The starting design was an 84-residue minibinder with three helices, set against an O-acetyltransferase from Bacteroidota.

Target: MKTGLVLSGGGARCIAHLGLLHGLEEMNIRPGVISGVSAGALIGALYAAGNSALKILEMVKEHSSFSVLKTVLSPVGLFSSAGIREVLRSAIPVDDFGALQIPLYVTATDLDSGVSATFSKGPLFETVVSSTAVPGIFQPVNINGLYYVDGGVLDNLPASCIRDKCDKLIGSHVNKLYPHKPKKWGRLEVMEKCFHLAIGHTVLINSLLCDVFVEPYLGGYTMFETKYADKIFEAGYLAVMEKRETIASWNQSS

Starting binder: GKEEYQAEIKVIEIMIKGSMKLLKEAKKSKVYKVLFDLIMESITEYKYLYEKMFEGDEEMDKEARDKLTPISDEALEDLERESN

Modelled complex:
């Protein structure tokens, strides 16, 4: 029996994916294929390279403390683009999808054609960076002459690309929209809200492809805040543990 | 300036078109009615948020608003008929 894992975008909220992964580790469940978008792709790549959830949490906390001022408008709320490359380089010795221990699919948005693009082979690091390039905040990333932006624009839970590559699929969505009115509507607040509206549309449909859908309560955290890392991690852990009996039943049927 | 908003405008248009394509593809899904209602509410929110992004830029607000056309009234009516 092969388990697939889909990791949504959500900036700093994506630390909840590590809580979910830690819960799966305690259940002796290792994903056989991973799909990720934005910060979910970063976490997916680090995990697919063989790092434990707790090791990745420490990496994120160490780097986020050094780049807070440089990352005030970071698309993932964790790192600058330079910080993302540095973490990838330090944790993944070979810049190629084929060197990963777990097959990984990364989704970005092709800005020129206006459709989703899915990457699963070739150079890894710039593909992950392109998936995190939030429009209006960071420049599009050029890969082989085409320009890409954050994959959450069109698909913040990219389940379809791995649905037929696993027997059971776990979806981890960390960007559920809660009612929130900012003090003022600046460009950042407007773009964040637009992302949340579009994300709701795609997640509603794509969650139907998942055998288990995990959506922790992260109200009160924006995608740009990293200071609540331990609380966000715990929320992801508790959310997957609520599903442990269902997930455990899959090993009995194999 | 106007160049500063070009990327955001393009992305908003991509999101709207993507949502409409998603709705068309989900026509037979058990969640079609819920998705339809969600997208229709979001279109109203996109228009409001678009205006807020240009608040205080009278020249840009007028020109940019004229270009933003997420869905025609006819297309909206067609979608409502299909949802029943």
């Amino acid at each position: 029996m092969k388990t697939g894992l889909v990791l949504s975008g959500g900036g700093a909220r994506c630390i909840a994916h590590l809580g979910l992964l830690h819960g799966l580790e305690e259940m002796n469940i290792r994903p056989g294929v991973i799909s990720g978008v934005s910060a979910g792709a970063l976490i997916g790549a680090l995990y697919a390279a063989g790092n434990s959830a707790l090791k990745i949490l420490e990496m994120v906390k160490e780097h986020s403390s050094f780049s807070v001022l440089k990352t005030v408008l970071s698309p993932v709320g964790l790192f600058s683009s330079a910080g993302i490359r540095e973490v990838l380089r330090s944790a993944i010795p070979v810049d190629d999808f084929g060197a990963l221990q777990i097959p990984l699919y990364v989704t970005a948005t092709d800005l020129d054609s206006g459709v989703s693009a899915t990457f699963s082979k070739g150079p890894l690091f710039e593909t992950v960076v392109s998936s995190t390039a939030v429009p209006g905040i960071f420049q599009p990333v050029n890969i082989n002459g085409l320009y890409y932006v954050d994959g959450g624009v069109l698909d913040n839970l990219p389940a379809s690309c791995i649905r037929d590559k696993c027997d059971k699929l776990i979806g981890s969505h960390v960007n559920k929209l809660y009612p929130h009115k900012p003090k003022k509507w600046g460009r950042l607040e407007v773009m964040e809200k637009c992302f949340h509206l579009a994300i709701g549309h795609t997640v509603l449909i794509n969650s139907l492809l998942c055998d288990v859908f995990v959506e922790p309560y992260l109200g009160g955290y924006t995608m740009f805040e990293t200071k609540y890392a331990d609380k966000i991690f715990e929320a992801g852990y508790l959310a997957v543990m609520e599903k442990r009996e269902t997930i455990a039943s899959w090993n009995q049927s194999s | 300036g106007k160049e500063e908003y070009q990327a955001e405008i393009k992305v908003i248009e991509i999101m709207i078109k993507g949502s409409m394509k998603l709705l068309k593809e989900a026509k037979k899904s058990k969640v079609y009615k819920v998705l339809f209602d969600l997208i229709m509410e979001s279109i109203t929110e996109y228009k409001y948020l678009y205006e807020k992004m240009f608040e205080g830029d009278e020249e840009m607000d007028k020109e940019a608003r004229d270009k933003l056309t997420p869905i025609s009234d006819e297309a909206l009516e067609d979608l409502e008929r299909e949802s029943n």

The binder's first two helices lay along a target helix running from Arg187 to Leu208, and the first also reached a patch around the target's Leu111 and Val153. All structures and binding effects described here were computed, not measured. Each mutant was compared with the parent, the best design up to that point.

## Mutant 1: positions 14 and 35

The binder's Ile14 was changed to Val and Leu35 to Phe. Ile14 had rested on the target's Leu111, Gly114 and Leu154, and Leu35 on His201, Leu204 and Ile205. The pair was predicted to weaken binding greatly, and no reliable pose emerged. Valine may have underfilled one site, or phenylalanine crowded the other.

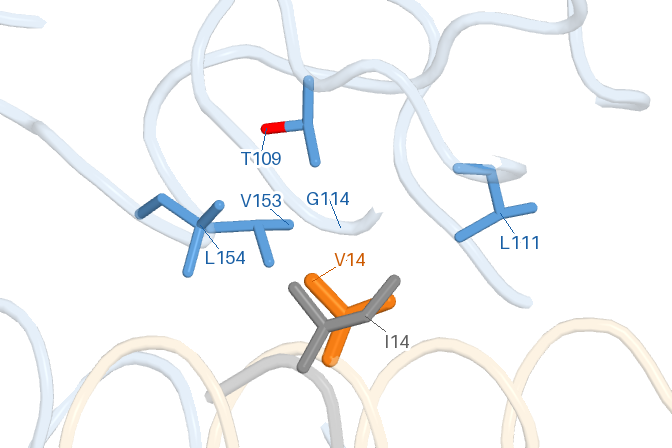
Ile14 to Val near target Leu111, Gly114 and Leu154, with the old side chain gray, the new one orange and target residues blue. Here and below, any dashes link polar atoms that lie close in one sampled model; the text counts only contacts that most of the models share.

## Mutant 2: position 8

Glu8, which formed a salt bridge with the target's Arg187 and touched Met191, became Met. Predicted binding was essentially unchanged, and the parent stayed. Methionine lay against both residues, while the binder's Glu4 and Tyr46 lost hydrogen bonds to the target. Nonpolar contact may have offset the polar losses.

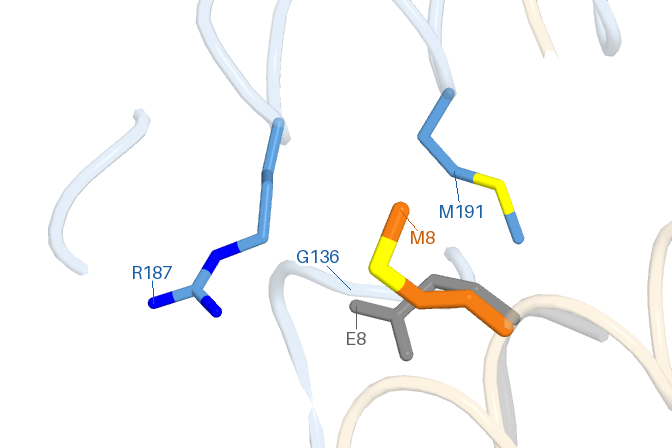
Glu8 to Met beside target Gly136, Arg187 and Met191.

## Mutant 3: position 35

Leu35, seated against the target's His201, Leu204 and Ile205, was changed to Met. This mutant came out behind in the prediction. Methionine kept only the Leu204 contact, suggesting that leucine's particular shape mattered as well as its hydrophobicity.

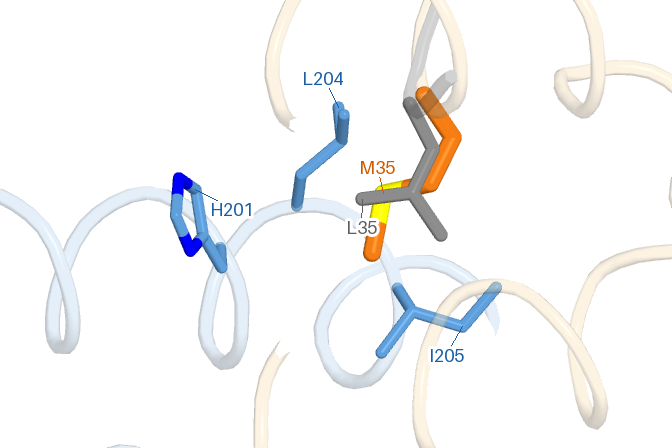
Leu35 to Met with target His201, Leu204 and Ile205.

## Mutant 4: positions 12, 30 and 46

The changes were Ile12 to Thr, Lys30 to Arg and Tyr46 to His. Ile12 had touched the target's Cys194, and Lys30 had grazed Leu208. Tyr46 had covered Cys194 and Leu197 and hydrogen-bonded to the Ala198 backbone. The mutant fell far behind in the prediction and could not be placed with confidence. Smaller, more polar residues around Cys194 are a plausible cause, though no change was tested separately.

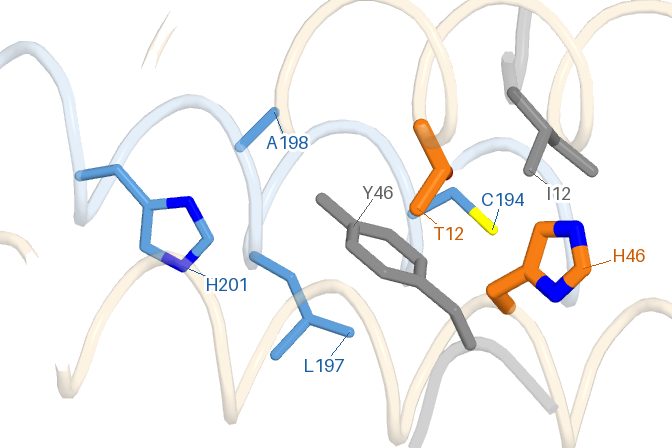
Tyr46 to His and Ile12 to Thr, overlaid on the parent's pose near target Cys194, Leu197 and Ala198.

## Mutant 5: position 31

Val31, a loop residue touching the target's Leu208, became Leu. The change was predicted to weaken binding, and the pose was uncertain. The loop may have little room for a longer side chain.

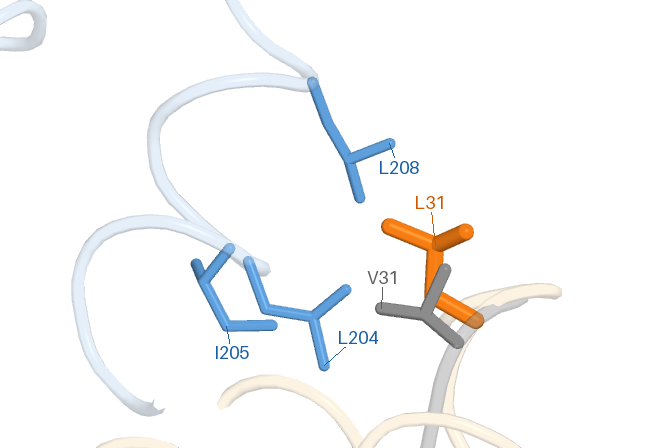
Val31 to Leu, overlaid on the parent's pose near target Leu204, Ile205 and Leu208.

## Mutant 6: positions 8 and 80

Glu8 to Met was paired with Glu80 to Lys. Glu8 had met the target's Arg187 and Met191, whereas Glu80, on the third helix, had no lasting target contact. Together they were predicted to strengthen binding, and this mutant became the parent. Met8 again lay against Arg187 and Met191, and the binder's Glu4 lost its bonds to Arg187. Since Met8 alone had been neutral, the gain seems to involve Lys80, perhaps through overall charge, although it made no steady contact either.

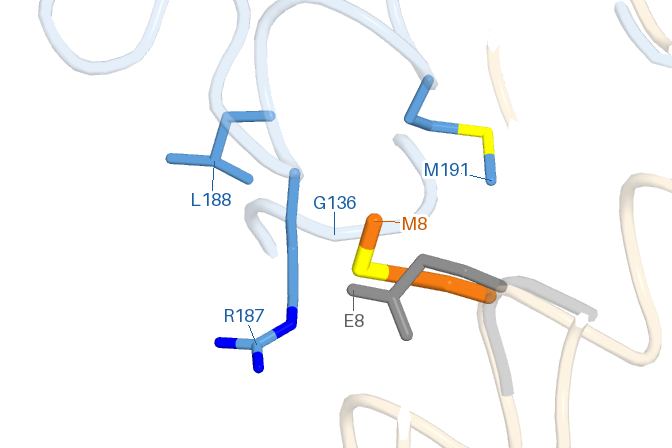
Glu8 to Met among target Gly136, Arg187, Leu188 and Met191.

## Mutant 7: positions 5, 35 and 60

Tyr5 became Trp, Leu35 became Ile and Met60 became Glu. Tyr5 had leaned on the target's Arg187, Met60 had brushed it, and Leu35 had met His201, Leu204 and Ile205. Predicted binding weakened sharply, with no dependable pose. Isoleucine may have fitted position 35 poorly, as methionine seemed to, but the other changes could also be responsible.

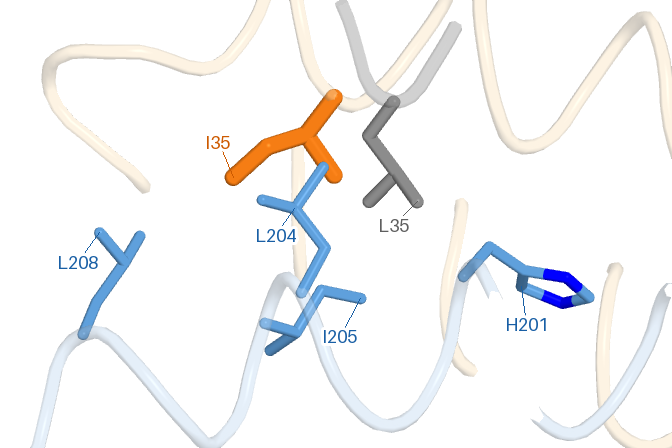
Leu35 to Ile near target His201, Leu204, Ile205 and Leu208.

## Mutant 8: position 63

Glu63, on the third helix and without steady target contact, was changed to Ile. The mutant came out ahead in the prediction and became the parent. Ile63 also stayed off the target, so contacts do not explain the gain.

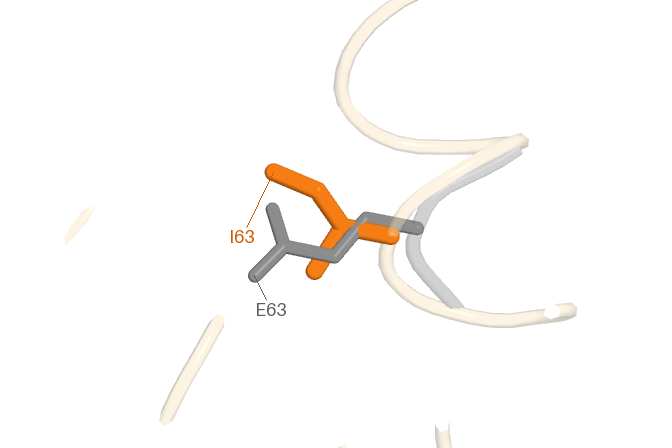
Glu63 to Ile, with no target residue close enough to draw.

## Mutant 9: positions 19 and 38

Ser19, hydrogen-bonded to the target's His201, became Thr, and Leu38, which grazed that histidine, became Glu. The prediction was about level, so the parent was kept. Thr19 merely brushed His201, Glu38 skimmed His201 and Leu204, and the binder's Val34 lost touch with Leu204. The serine's hydrogen bond appeared dispensable, at least in this combination.

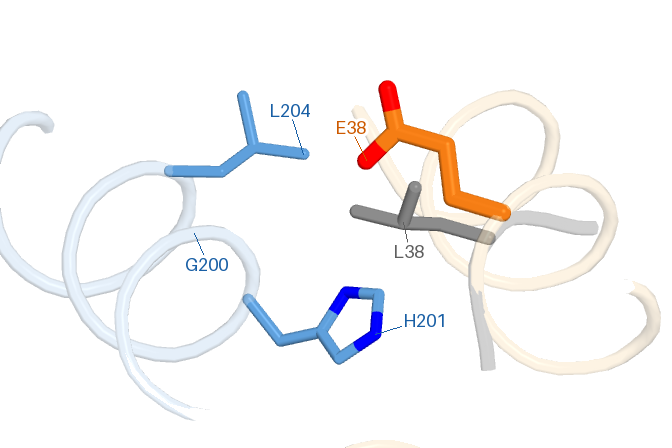
Leu38 to Glu beside target Gly200, His201 and Leu204.

## Mutant 10: position 26

Ala26, which sat against the target's Ile205, was changed to Leu. This was predicted to weaken binding greatly. Leu26 still touched Ile205, but the binder's Leu22 lost contact with His201, and Val31 with Leu204. The extra bulk probably wedged this end of the interface apart.

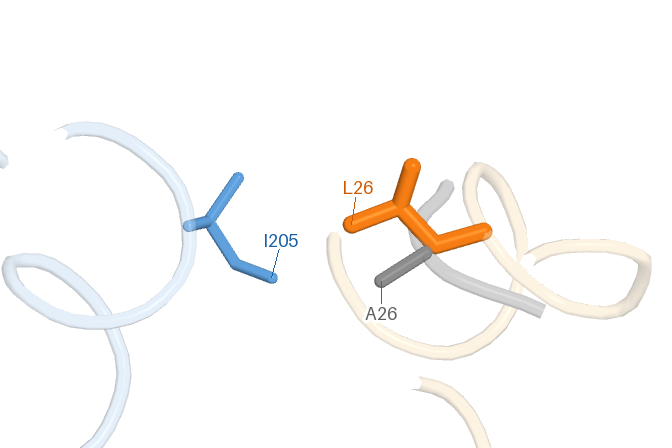
Ala26 to Leu facing target Ile205.

## Mutant 11: positions 22, 38 and 54

This mutant combined Leu22 to Gln, Leu38 to Val and Phe54 to Tyr. Leu22 had lain across the target's His201, Thr202 and Ile205, Leu38 had brushed His201, and Phe54 had rested on Arg187. It came out far behind in the prediction. Gln22 hydrogen-bonded to the His201 backbone and Val38 pressed on that residue, but Tyr54 had no steady partner. The binder's Met15 left Phe195 and Ala198, and Ser42 lost its bond to His201. The new contacts apparently could not repay the disturbed packing.

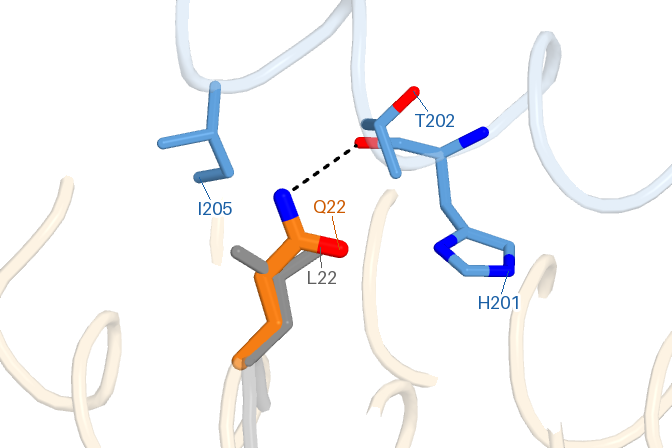
Leu22 to Gln with target His201, Thr202 and Ile205.

## Mutant 12: position 49

Leu49, nestled among the target's Trp185, Val190, Lys193 and Cys194, became Phe. The prediction put this mutant behind the parent. Phe49 kept those partners, but the binder's Met15 lost Val153 and Phe195. The larger ring may have shifted the binder enough to loosen its first helix.

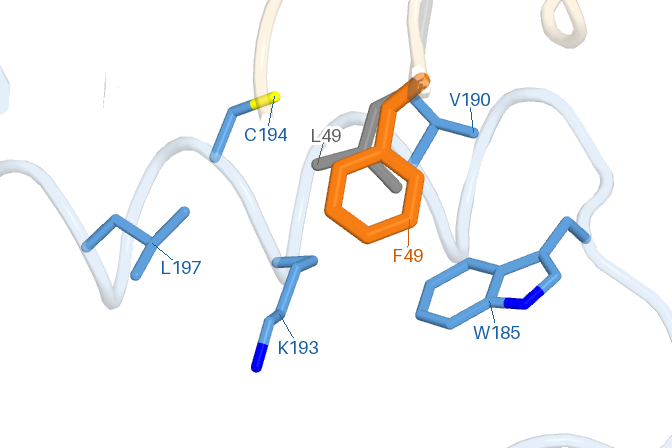
Leu49 to Phe among target Trp185, Val190, Lys193 and Cys194.

## Mutant 13: positions 10, 14 and 31

Lys10 became Asn, Ile14 became Arg and Val31 became Lys. Lys10 had touched the target's Leu111, Ile14 had covered Leu111, Gly114 and Leu154, and Val31 had met Leu204 and Leu208. Binding was predicted to weaken severely, and no trustworthy pose resulted. Placing charges against leucine-rich patches was probably costly, though the blame cannot be divided.

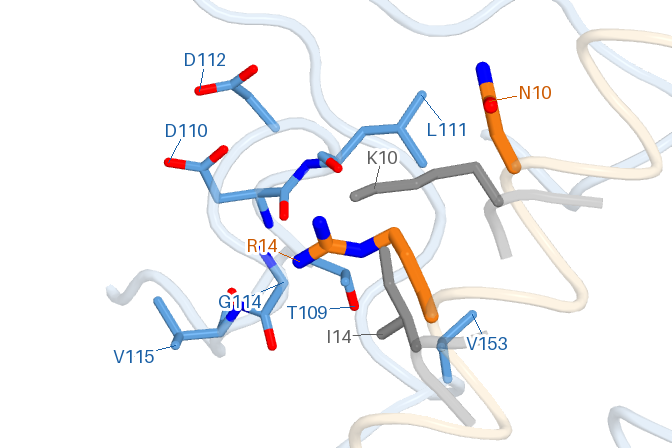
Ile14 to Arg and Lys10 to Asn, overlaid on the parent's pose near target Leu111, Asp112, Gly114 and Val153.

## Mutant 14: positions 11, 49 and 50

The changes were Val11 to Ala, Leu49 to Asp and Tyr50 to Phe. Val11 had contacted the target's Pro135, Val153 and Met191, Leu49 had filled the site between Trp185 and Cys194, and Tyr50 had grazed Val190. The mutant landed far behind in the prediction. Ala11 reached only Pro135, and Phe50 had no steady contact. Asp49 formed a salt bridge with Lys193 but lost Val190 and Cys194, while the binder's Leu38 picked up Gly200. The lost hydrophobic packing probably outweighed these additions.

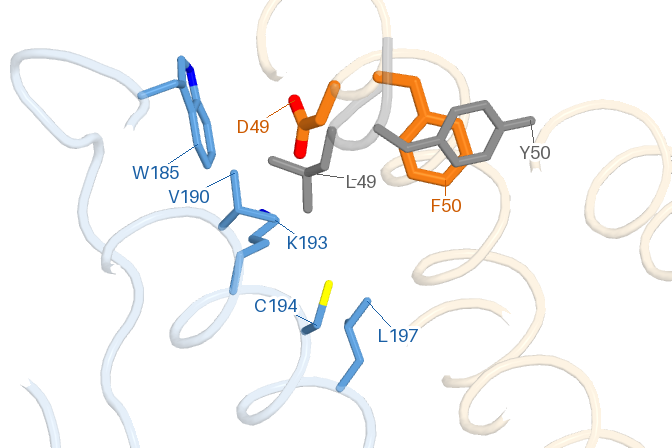
Leu49 to Asp and Tyr50 to Phe near target Trp185, Val190, Lys193 and Cys194.

## Mutant 15: positions 44, 67 and 72

Thr44 became Ile, Lys67 became Arg and Ser72 became Val. None had held a steady target contact. The set was predicted to strengthen binding, and this mutant became the parent. The new residues also stayed off the target, although the binder's Ser19 now pressed against His201. Better packing within the binder is possible, but the contacts do not establish a cause.

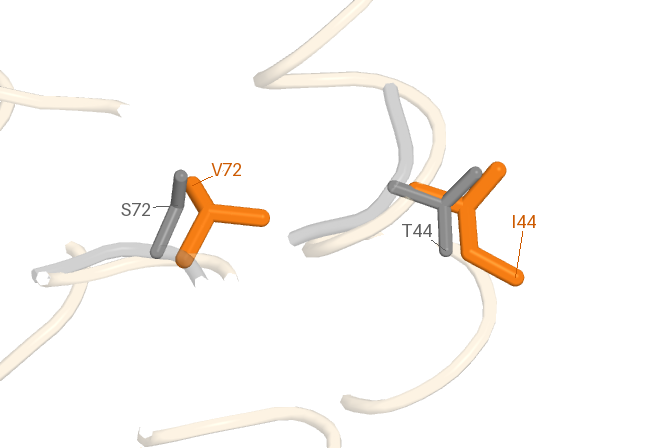
Thr44 to Ile and Ser72 to Val, with no target residue close enough to draw.

## Mutant 16: positions 48, 49 and 53

Tyr48 became Met, Leu49 became Val and Met53 became Lys. Tyr48 had leaned on the target's Trp185, Leu49 on Trp185, Val190, Lys193 and Cys194, and Met53 on Arg187, Val190 and Met191. The combination was predicted to weaken binding greatly. Met48 lost its contact, Val49 kept only Trp185 and Val190, and Lys53 merely skimmed Trp185. The binder's Tyr46 lost its bond to Ala198, and Phe54 left Arg187. A shorter residue at 49 and a positive charge near Arg187 may both have loosened the second helix.

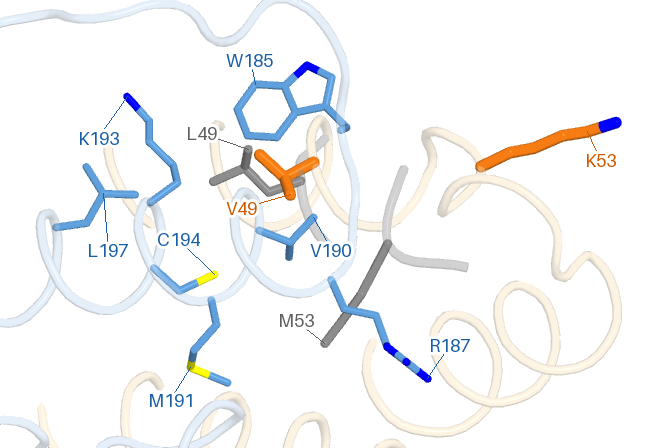
Leu49 to Val and Met53 to Lys near target Trp185, Arg187, Val190 and Cys194.

## What the target favors

Mutant 15 was the best design, far ahead of the start in the prediction and with a confidently modelled interface. It carried Glu8 to Met, Thr44 to Ile, Glu63 to Ile, Lys67 to Arg, Ser72 to Val and Glu80 to Lys.

Final binder: GKEEYQAMIKVIEIMIKGSMKLLKEAKKSKVYKVLFDLIMESIIEYKYLYEKMFEGDEEMDKIARDRLTPIVDEALEDLKRESN

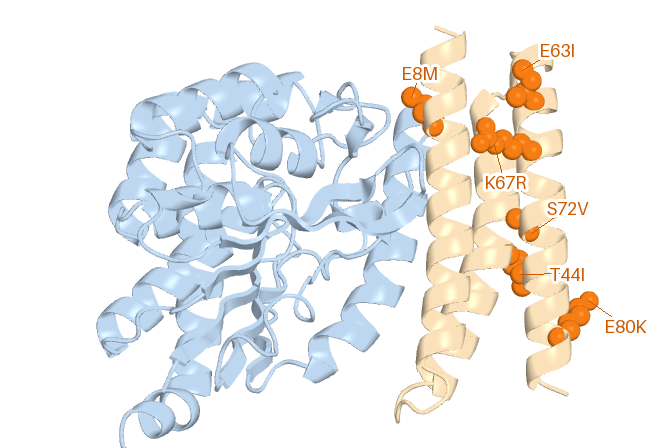
The final complex, with the target pale blue, the binder pale orange and side chains that differ from the start as orange spheres.

The predictions favor closely fitted hydrophobic side chains along the target's helix. Single changes support keeping the binder's small Ala26 against Ile205, compact Val31 by Leu208, Leu35 across His201, Leu204 and Ile205, and Leu49 between Trp185 and Cys194.

Contacts and combined changes suggest keeping nonpolar Val11, Ile12, Ile14, Met15, Leu22 and Met53, with Tyr46 and Ser42 supplying hydrogen bonds to the target's Ala198 backbone and His201. Position 8 accepted glutamate or methionine beside Arg187.

The predictions disfavor extra bulk at 26, 31 and 49, and combinations that trade hydrophobic packing for polar or charged groups. Every predicted gain included a change away from the interface, so they favor preserving the binding face while varying the rest of the binder.